# Fitting a small helical binder to an L7Ae family protein

The target was a 50S ribosomal protein of the L7Ae family from Mesoaciditogaceae, or possibly one domain of it. Its binding site spanned helices and neighbouring loops, mixing hydrophobic side chains with charged and polar ones.

Target sequence: MEDRDASVHGRRVQRFMKEKDEKQILGMLGFAAKTGKIVLGQKALKSYITNFQSDKILIFASDRGESVDSLIKKCKSNNVPFVKLNCDKKTIGKAVGKAEVSAVGIIESTFVSGIKKIIYDDSTGGI

Starting binder: PSRMSRLIERAIRLLDAGADEDEVFDALLDVMGALFDDDDVDDDDIERFARFLSRLARKYPDLYPIGFAALKLYLRARRDQ

In silico complex, binder last:
């Protein structure tokens, strides 16, 4: 079994992320990108993690490089939720209109809440 | 009918048929994609989307804020042109 646990701050129970869950996350990322509501790039993401005053979430590709792992460490130390997707950086890139994206933040709080809802799965809810 | 209009009507049909929250969420995301991608979104499409959101709020209230935020962001982007 591949270990694909999504790491979300404040969530005790994380479920294996389904393909439909990732499709929904990518859809919201695409809309956020088109309306200028995403954060890209190491420098901007470090500032987002420490300084942005609203709900936050970072979304990471499965094939991210080592330099992006410093962002995960920063999320943990700043109690910023993040999720590691099963899809690769090319797939995230296509969703946001770029060639490849290893990490992305969202600056629309309702989309952050929507993504948290997707990755929080009550294992007793059975749908 | 426009692509936006067709997607809104599909989303309404899913609500009327008792489709689950996941199916309705997928339909909402399709409408949101068309909202921004299509060049010819007119005021009738905006009104239909707003009416869909009102119905969505009654049945799946957790999805409403996502759709409403998308509409607000679209209208702000359109105004700034």
């Amino acid at each position: 079994m591949e270990d694909r646990d999504a790491s979300v701050h404040g969530r005790r129970v994380q479920r294996f992320m389904k393909e439909k869950d990732e499709k929904q996350i990518l859809g919201m990322l695409g809309f956020a990108a088109k309306t200028g509501k995403i954060v890209l790039g190491q420098k901007a993401l470090k500032s987002y993690i420490t300084n942005f005053q609203s709900d936050k979430i970072l979304i990471f590709a499965s094939d991210r490089g080592e330099s992006v792992d410093s962002l995960i460490k920063k999320c943990k130390s700043n109690n910023v939720p993040f999720v590691k997707l099963n899809c690769d950086k090319k797939t995230i890139g296509k969703a946001v209109g770029k060639a490849e994206v290893s990490a992305v933040g969202i600056i629309e709080s309702t989309f952050v809440s929507g993504i948290k809802k997707i990755i929080y799965d009550d294992s007793t809810g059975g749908i | 009918p426009s692509r936006m209009s067709r997607l809104i009507e599909r989303a309404i049909r899913l609500l009327d048929a008792g489709a689950d929250e996941d199916e309705v969420f997928d339909a909402l995301l399709d409408v949101m994609g068309a909202l921004f991608d299509d060049d010819d979104v007119d005021d009738d499409d905006i009104e239909r989307f707003a009416r869909f959101l009102s119905r969505l709020a009654r049945k799946y209230p957790d999805l409403y804020p996502i759709g409403f935020a998308a509409l607000k962001l679209y209208l702000r982007a359109r105004r700034d042109q």

The 81-residue binder met the site with its helices 2 and 4. All structures here were computed, and every verdict on binding came from assessing those models rather than from experiment. In each round, a script made substitutions in the running best, which at first was the starting design.

## Contacts along helices 2 and 4

Round 1 combined E21→L, F25→E, F36→W and L73→I. On the target, the old residues had respectively formed a salt bridge with K117, touched Q24 and M28, rested on K34 and T35, and nestled among F31, T35, K37, E108 and F111. The variant was predicted to bind far worse, and no reliable bound arrangement emerged. Putting a charge beside the target's M28 may have hurt, but the four effects could not be separated.

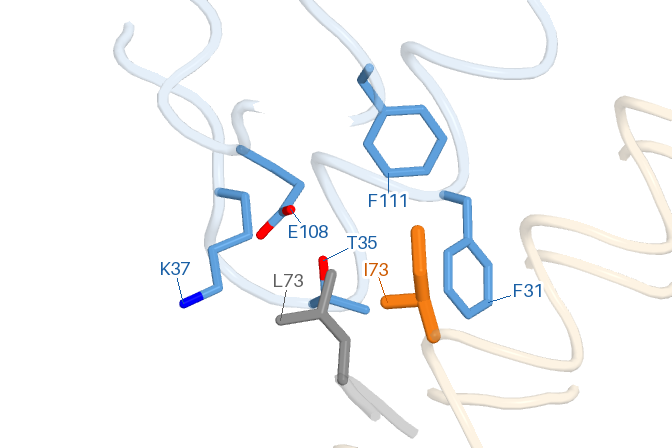
L73→I near target F31, T35, K37, E108 and F111, with the old side chain gray, the new one orange and target residues blue. Dashes in these pictures mark polar contacts in a single prediction; the description keeps to bonds found in a majority of the models.

In round 2, D37→N altered the binder's salt-bridge partner for target K34. The modelled interface deteriorated. Asparagine made no lasting contact, suggesting that the negative charge had held this similarly sized side chain to the lysine.

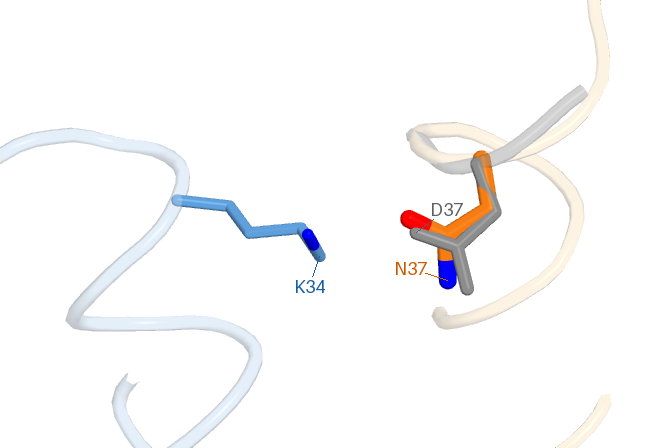
D37→N beside target K34.

Round 3 tried L73→E alone, at the leucine touching target F31, T35, K37, E108 and F111. This was expected to be a weaker binder. Glutamate kept T35 and paired with K37, but left both phenylalanines and sat near the negative E108. Lost hydrophobic packing and repulsion probably outweighed the new salt bridge.

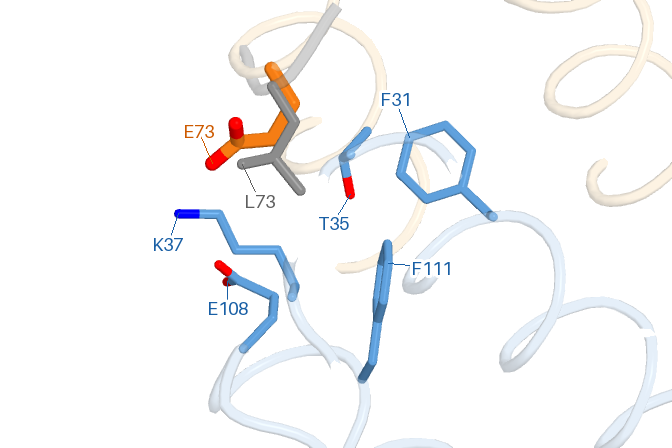
L73→E among target F31, T35, K37, E108 and F111.

Round 4 brought D22→E, L29→I, P65→L and I66→V. On the target, D22 had paired with K20 and hydrogen-bonded to Q24, L29 had touched Q24, P65 had grazed T110, and I66 had lain against M28 and F111. Predicted binding was about the same, so the starting design stayed. Binder E22 lost its salt bridge and approached target D21, while I29 and L65 made only faint contact and V66 kept F111. Binder D26 picked up the K20 salt bridge, perhaps offsetting the losses.

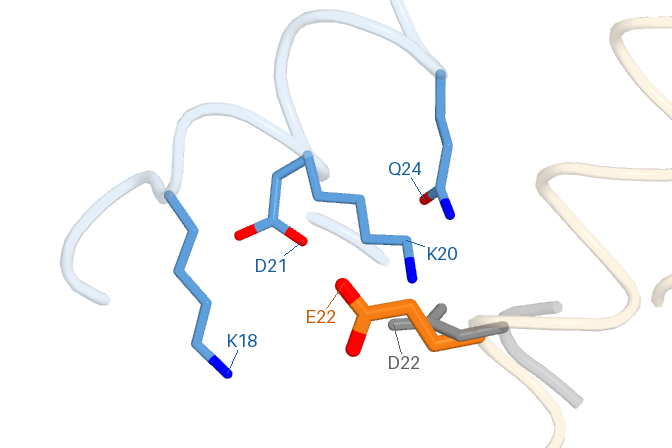
D22→E with target K18, K20, D21 and Q24.

## The target-facing side of helix 2

Round 5 made F25→W, enlarging a ring that had rested on target Q24 and M28. The design was expected to be a much weaker binder. It had no dependable pose, possibly because tryptophan was too bulky for the space.

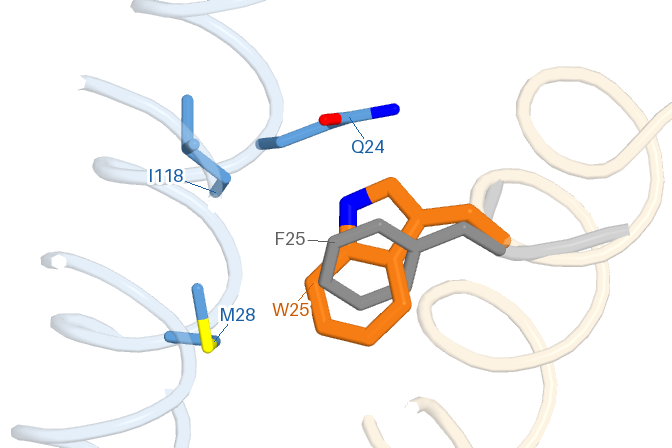
F25→W laid onto the earlier design's pose, with target Q24, M28 and I118.

In round 6, F25→Y added a hydroxyl to that same ring against Q24 and M28. The variant was predicted to bind worse. Tyrosine instead touched target G114, K117 and I118 and hydrogen-bonded to the G114 backbone, while two helix 4 contacts disappeared. Satisfying the hydroxyl may have drawn the ring away from a better seat.

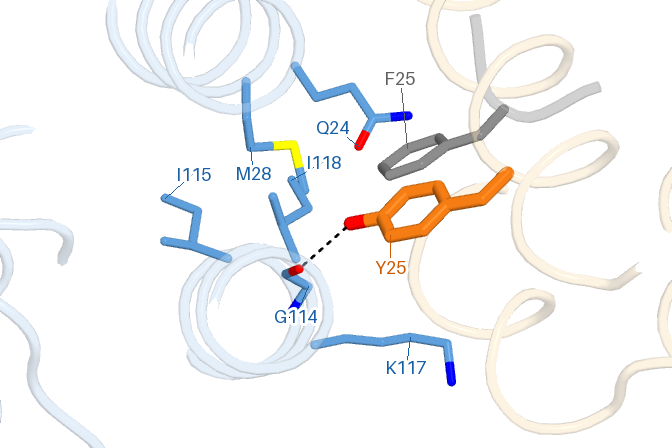
F25→Y with target Q24, M28, G114, I115, K117 and I118.

Round 7 introduced G33→H where the binder's glycine had made no stable contact. The modelled interface improved greatly, and this became the running best. Histidine lay against target G30, F31 and K34, hydrogen-bonding to K34 and the backbone of G27. Glycines leave a helix's backbone exposed, so a flat, polar ring could plausibly both cover this patch and bond to it. Elsewhere, contacts shifted: binder L29 gained target M28, while binder L73 lost target F31.

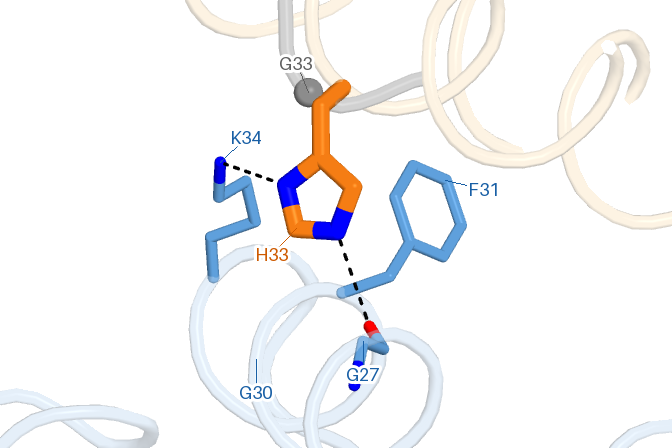
G33→H with target G27, G30, F31 and K34.

Round 8 reversed a charge with E21→K, at the binder glutamate paired with target K117. Predicted binding hardly changed, and the substitution was not kept. Lysine reached the target's terminal I127, touching it and bonding to its backbone. Either that compensated, or the original salt bridge had contributed little.

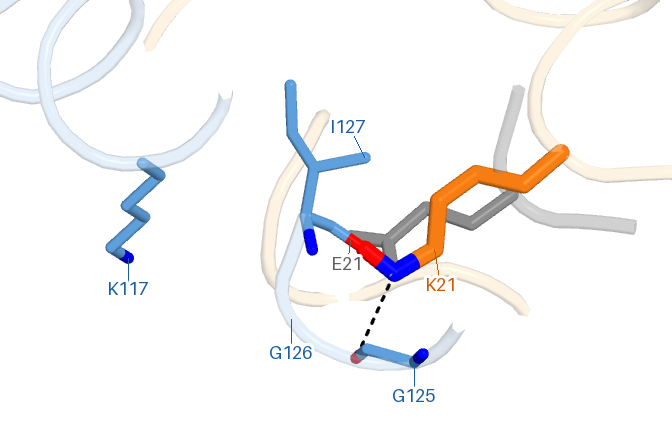
E21→K with target K117, G125, G126 and I127.

Round 9 tested F25→V, with the phenylalanine now touching target Q24, M28 and I118. The result was predicted to bind far worse. Valine reached only Q24, leaving both hydrophobic partners behind. Together with the tryptophan and tyrosine results, this suggested a space closely matched to phenylalanine.

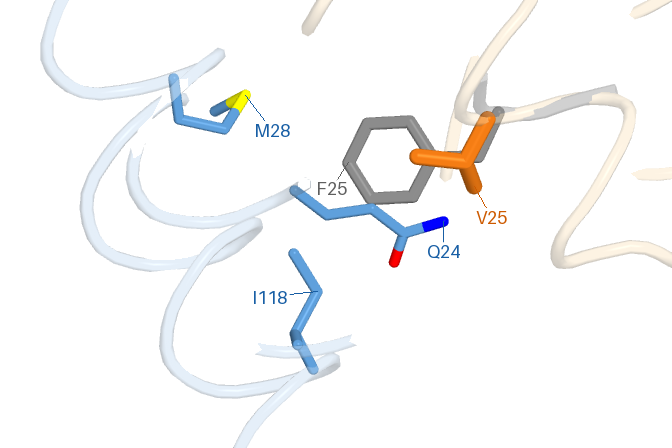
F25→V with target Q24, M28 and I118.

## Helix 4 and the region around target F111

Round 10 made A69→T at a binder alanine that had touched target T110. The design was expected to be a stronger binder and took over as the running best. Threonine hydrogen-bonded to T110 and packed against E108 and F111. Its hydroxyl and methyl groups seemed well suited to this partly polar, partly hydrophobic spot.

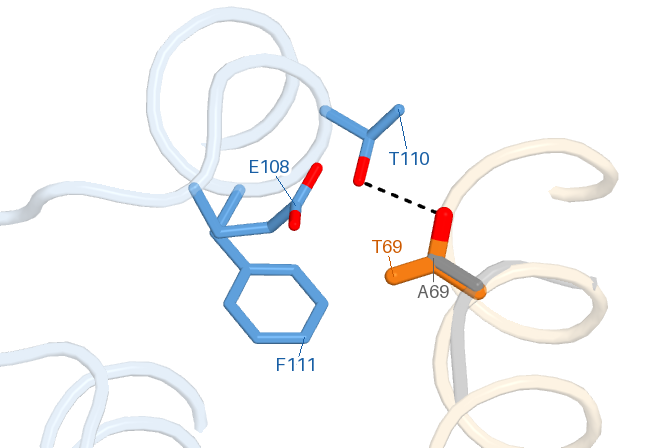
A69→T with target E108, T110 and F111.

In round 11, L73→F replaced the leucine lying against target T35, K37 and F111. The modelled interface got worse. Phenylalanine kept all three partners and added E108, so the contacts alone did not explain the decline.

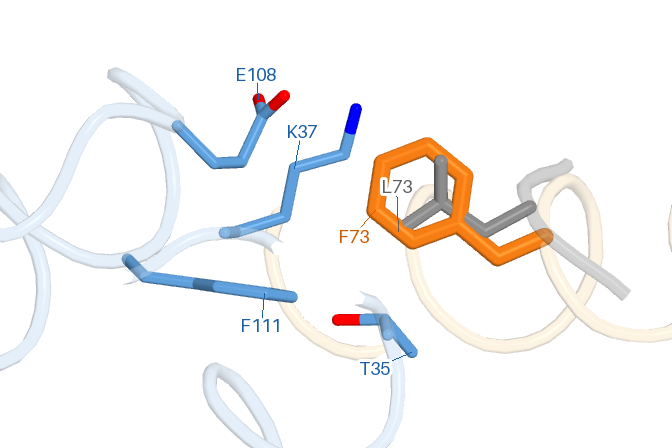
L73→F with target T35, K37, E108 and F111.

## The ends of helix 2 and the face of helix 4

Round 12 combined E21→R, D22→T, F36→W and D37→P. On the target, E21 had only brushed K117, D22 and D37 had paired with K20 and K34, and F36 had touched F31 and T35. A weaker binder was expected from this set. R21 still just grazed K117, T22 stayed against K20, and W36 added packing and a hydrogen bond to the K34 backbone. However, both salt bridges vanished, as did one between binder D62 and target K117. Those losses were a plausible cause, though proline might also have disturbed the helix.

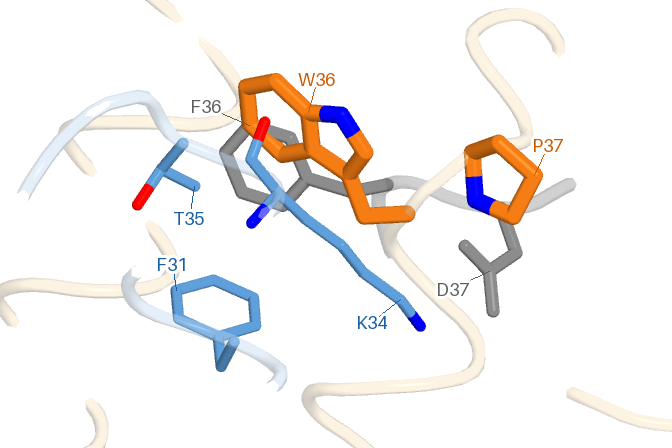
F36→W and D37→P with target F31, K34 and T35.

Round 13 made D26→N, L35→M, F36→V and K72→R. Binder D26 had hydrogen-bonded to target Q24, F36 had touched target F31 and T35, and L35 and K72 had lacked steady partners. The variant was predicted to bind better, and all four substitutions entered the running best. N26 kept the Q24 bond, M35 stayed clear of the target, V36 touched F31 and K34, and R72 formed a salt bridge with E108. Binder D37 also packed against K34, perhaps given room by the smaller valine, but no single substitution could be credited.

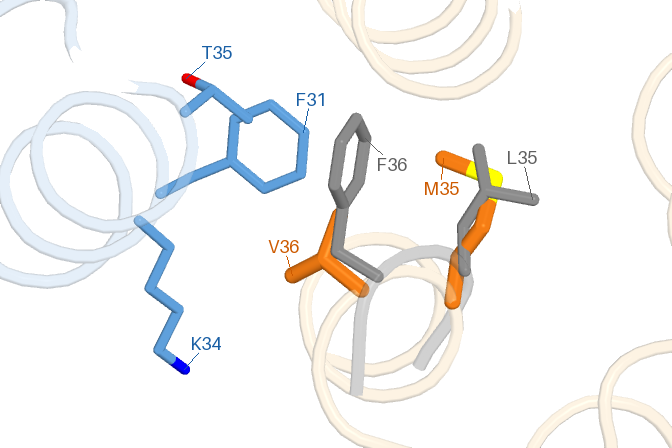
F36→V and L35→M with target F31, K34 and T35.

Round 14 used R72→A, removing the binder arginine paired with target E108. The modelled interface held about level, and the running best stood. Alanine made no steady contact, so that salt bridge probably did not account for the previous gain.

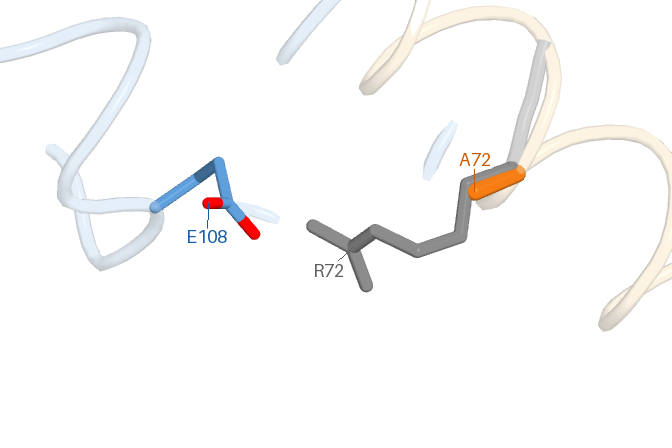
R72→A beside target E108.

Round 15 joined D22→P, F25→Q, A70→S and L73→Q. On the target, the original residues had respectively engaged K20; Q24, M28 and I118; F31; and T35, K37 and F111. Predicted binding fell sharply, and the complex could not be placed with confidence. Turning three nonpolar contacts polar while removing a salt bridge likely cost too much, though the individual shares were unknown.

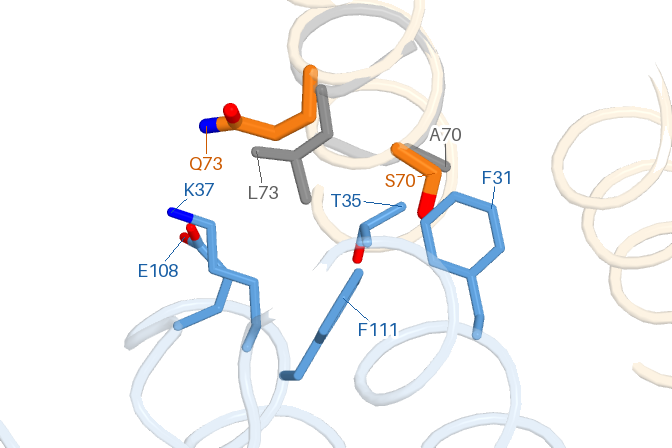
L73→Q and A70→S laid onto the earlier design's pose, with target F31, T35, K37, E108 and F111.

Round 16 tried I66→L at the binder isoleucine touching target M28. It was predicted to bind about as well and was not adopted. Leucine touched F111 instead, apparently trading one hydrophobic partner for another.

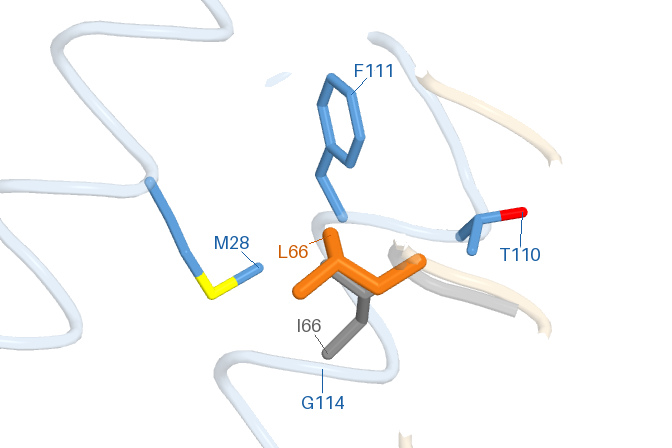
I66→L with target M28, T110, F111 and G114.

## The whole interface

The best design came from round 13 and carried G33→H, A69→T, D26→N, L35→M, F36→V and K72→R. It was predicted to bind far better than the start, with a confidently modelled interface.

Final binder: PSRMSRLIERAIRLLDAGADEDEVFNALLDVMHAMVDDDDVDDDDIERFARFLSRLARKYPDLYPIGFTALRLYLRARRDQ

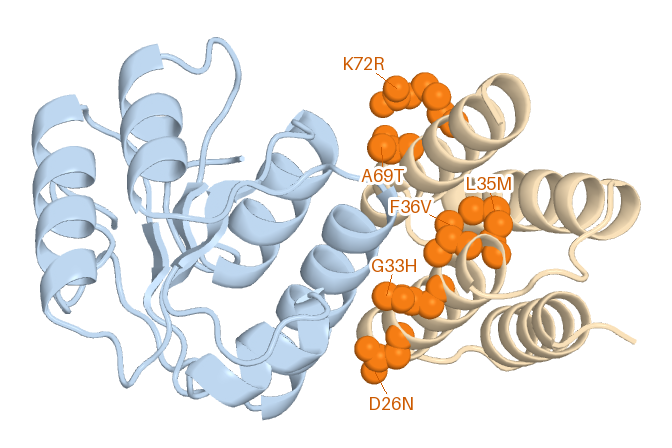
The final complex, with the target pale blue, the binder pale orange and side chains that differ from the start as orange spheres.

For this target, the predictions favored phenylalanine at binder position 25, against target M28 and I118, and histidine at 33, covering the surface around target G27 and G30. They also favored threonine at 69 to bond with target T110, leucine at 73 beside target F111, and a negative charge at 37 facing target K34.

Binder positions 21 and 72 looked more forgiving, and 66 accepted a similar hydrophobic side chain. The changes to avoid, by these models, were enlarging, shrinking or adding polarity to F25, placing an acid or an aromatic ring at 73, and neutralizing D37.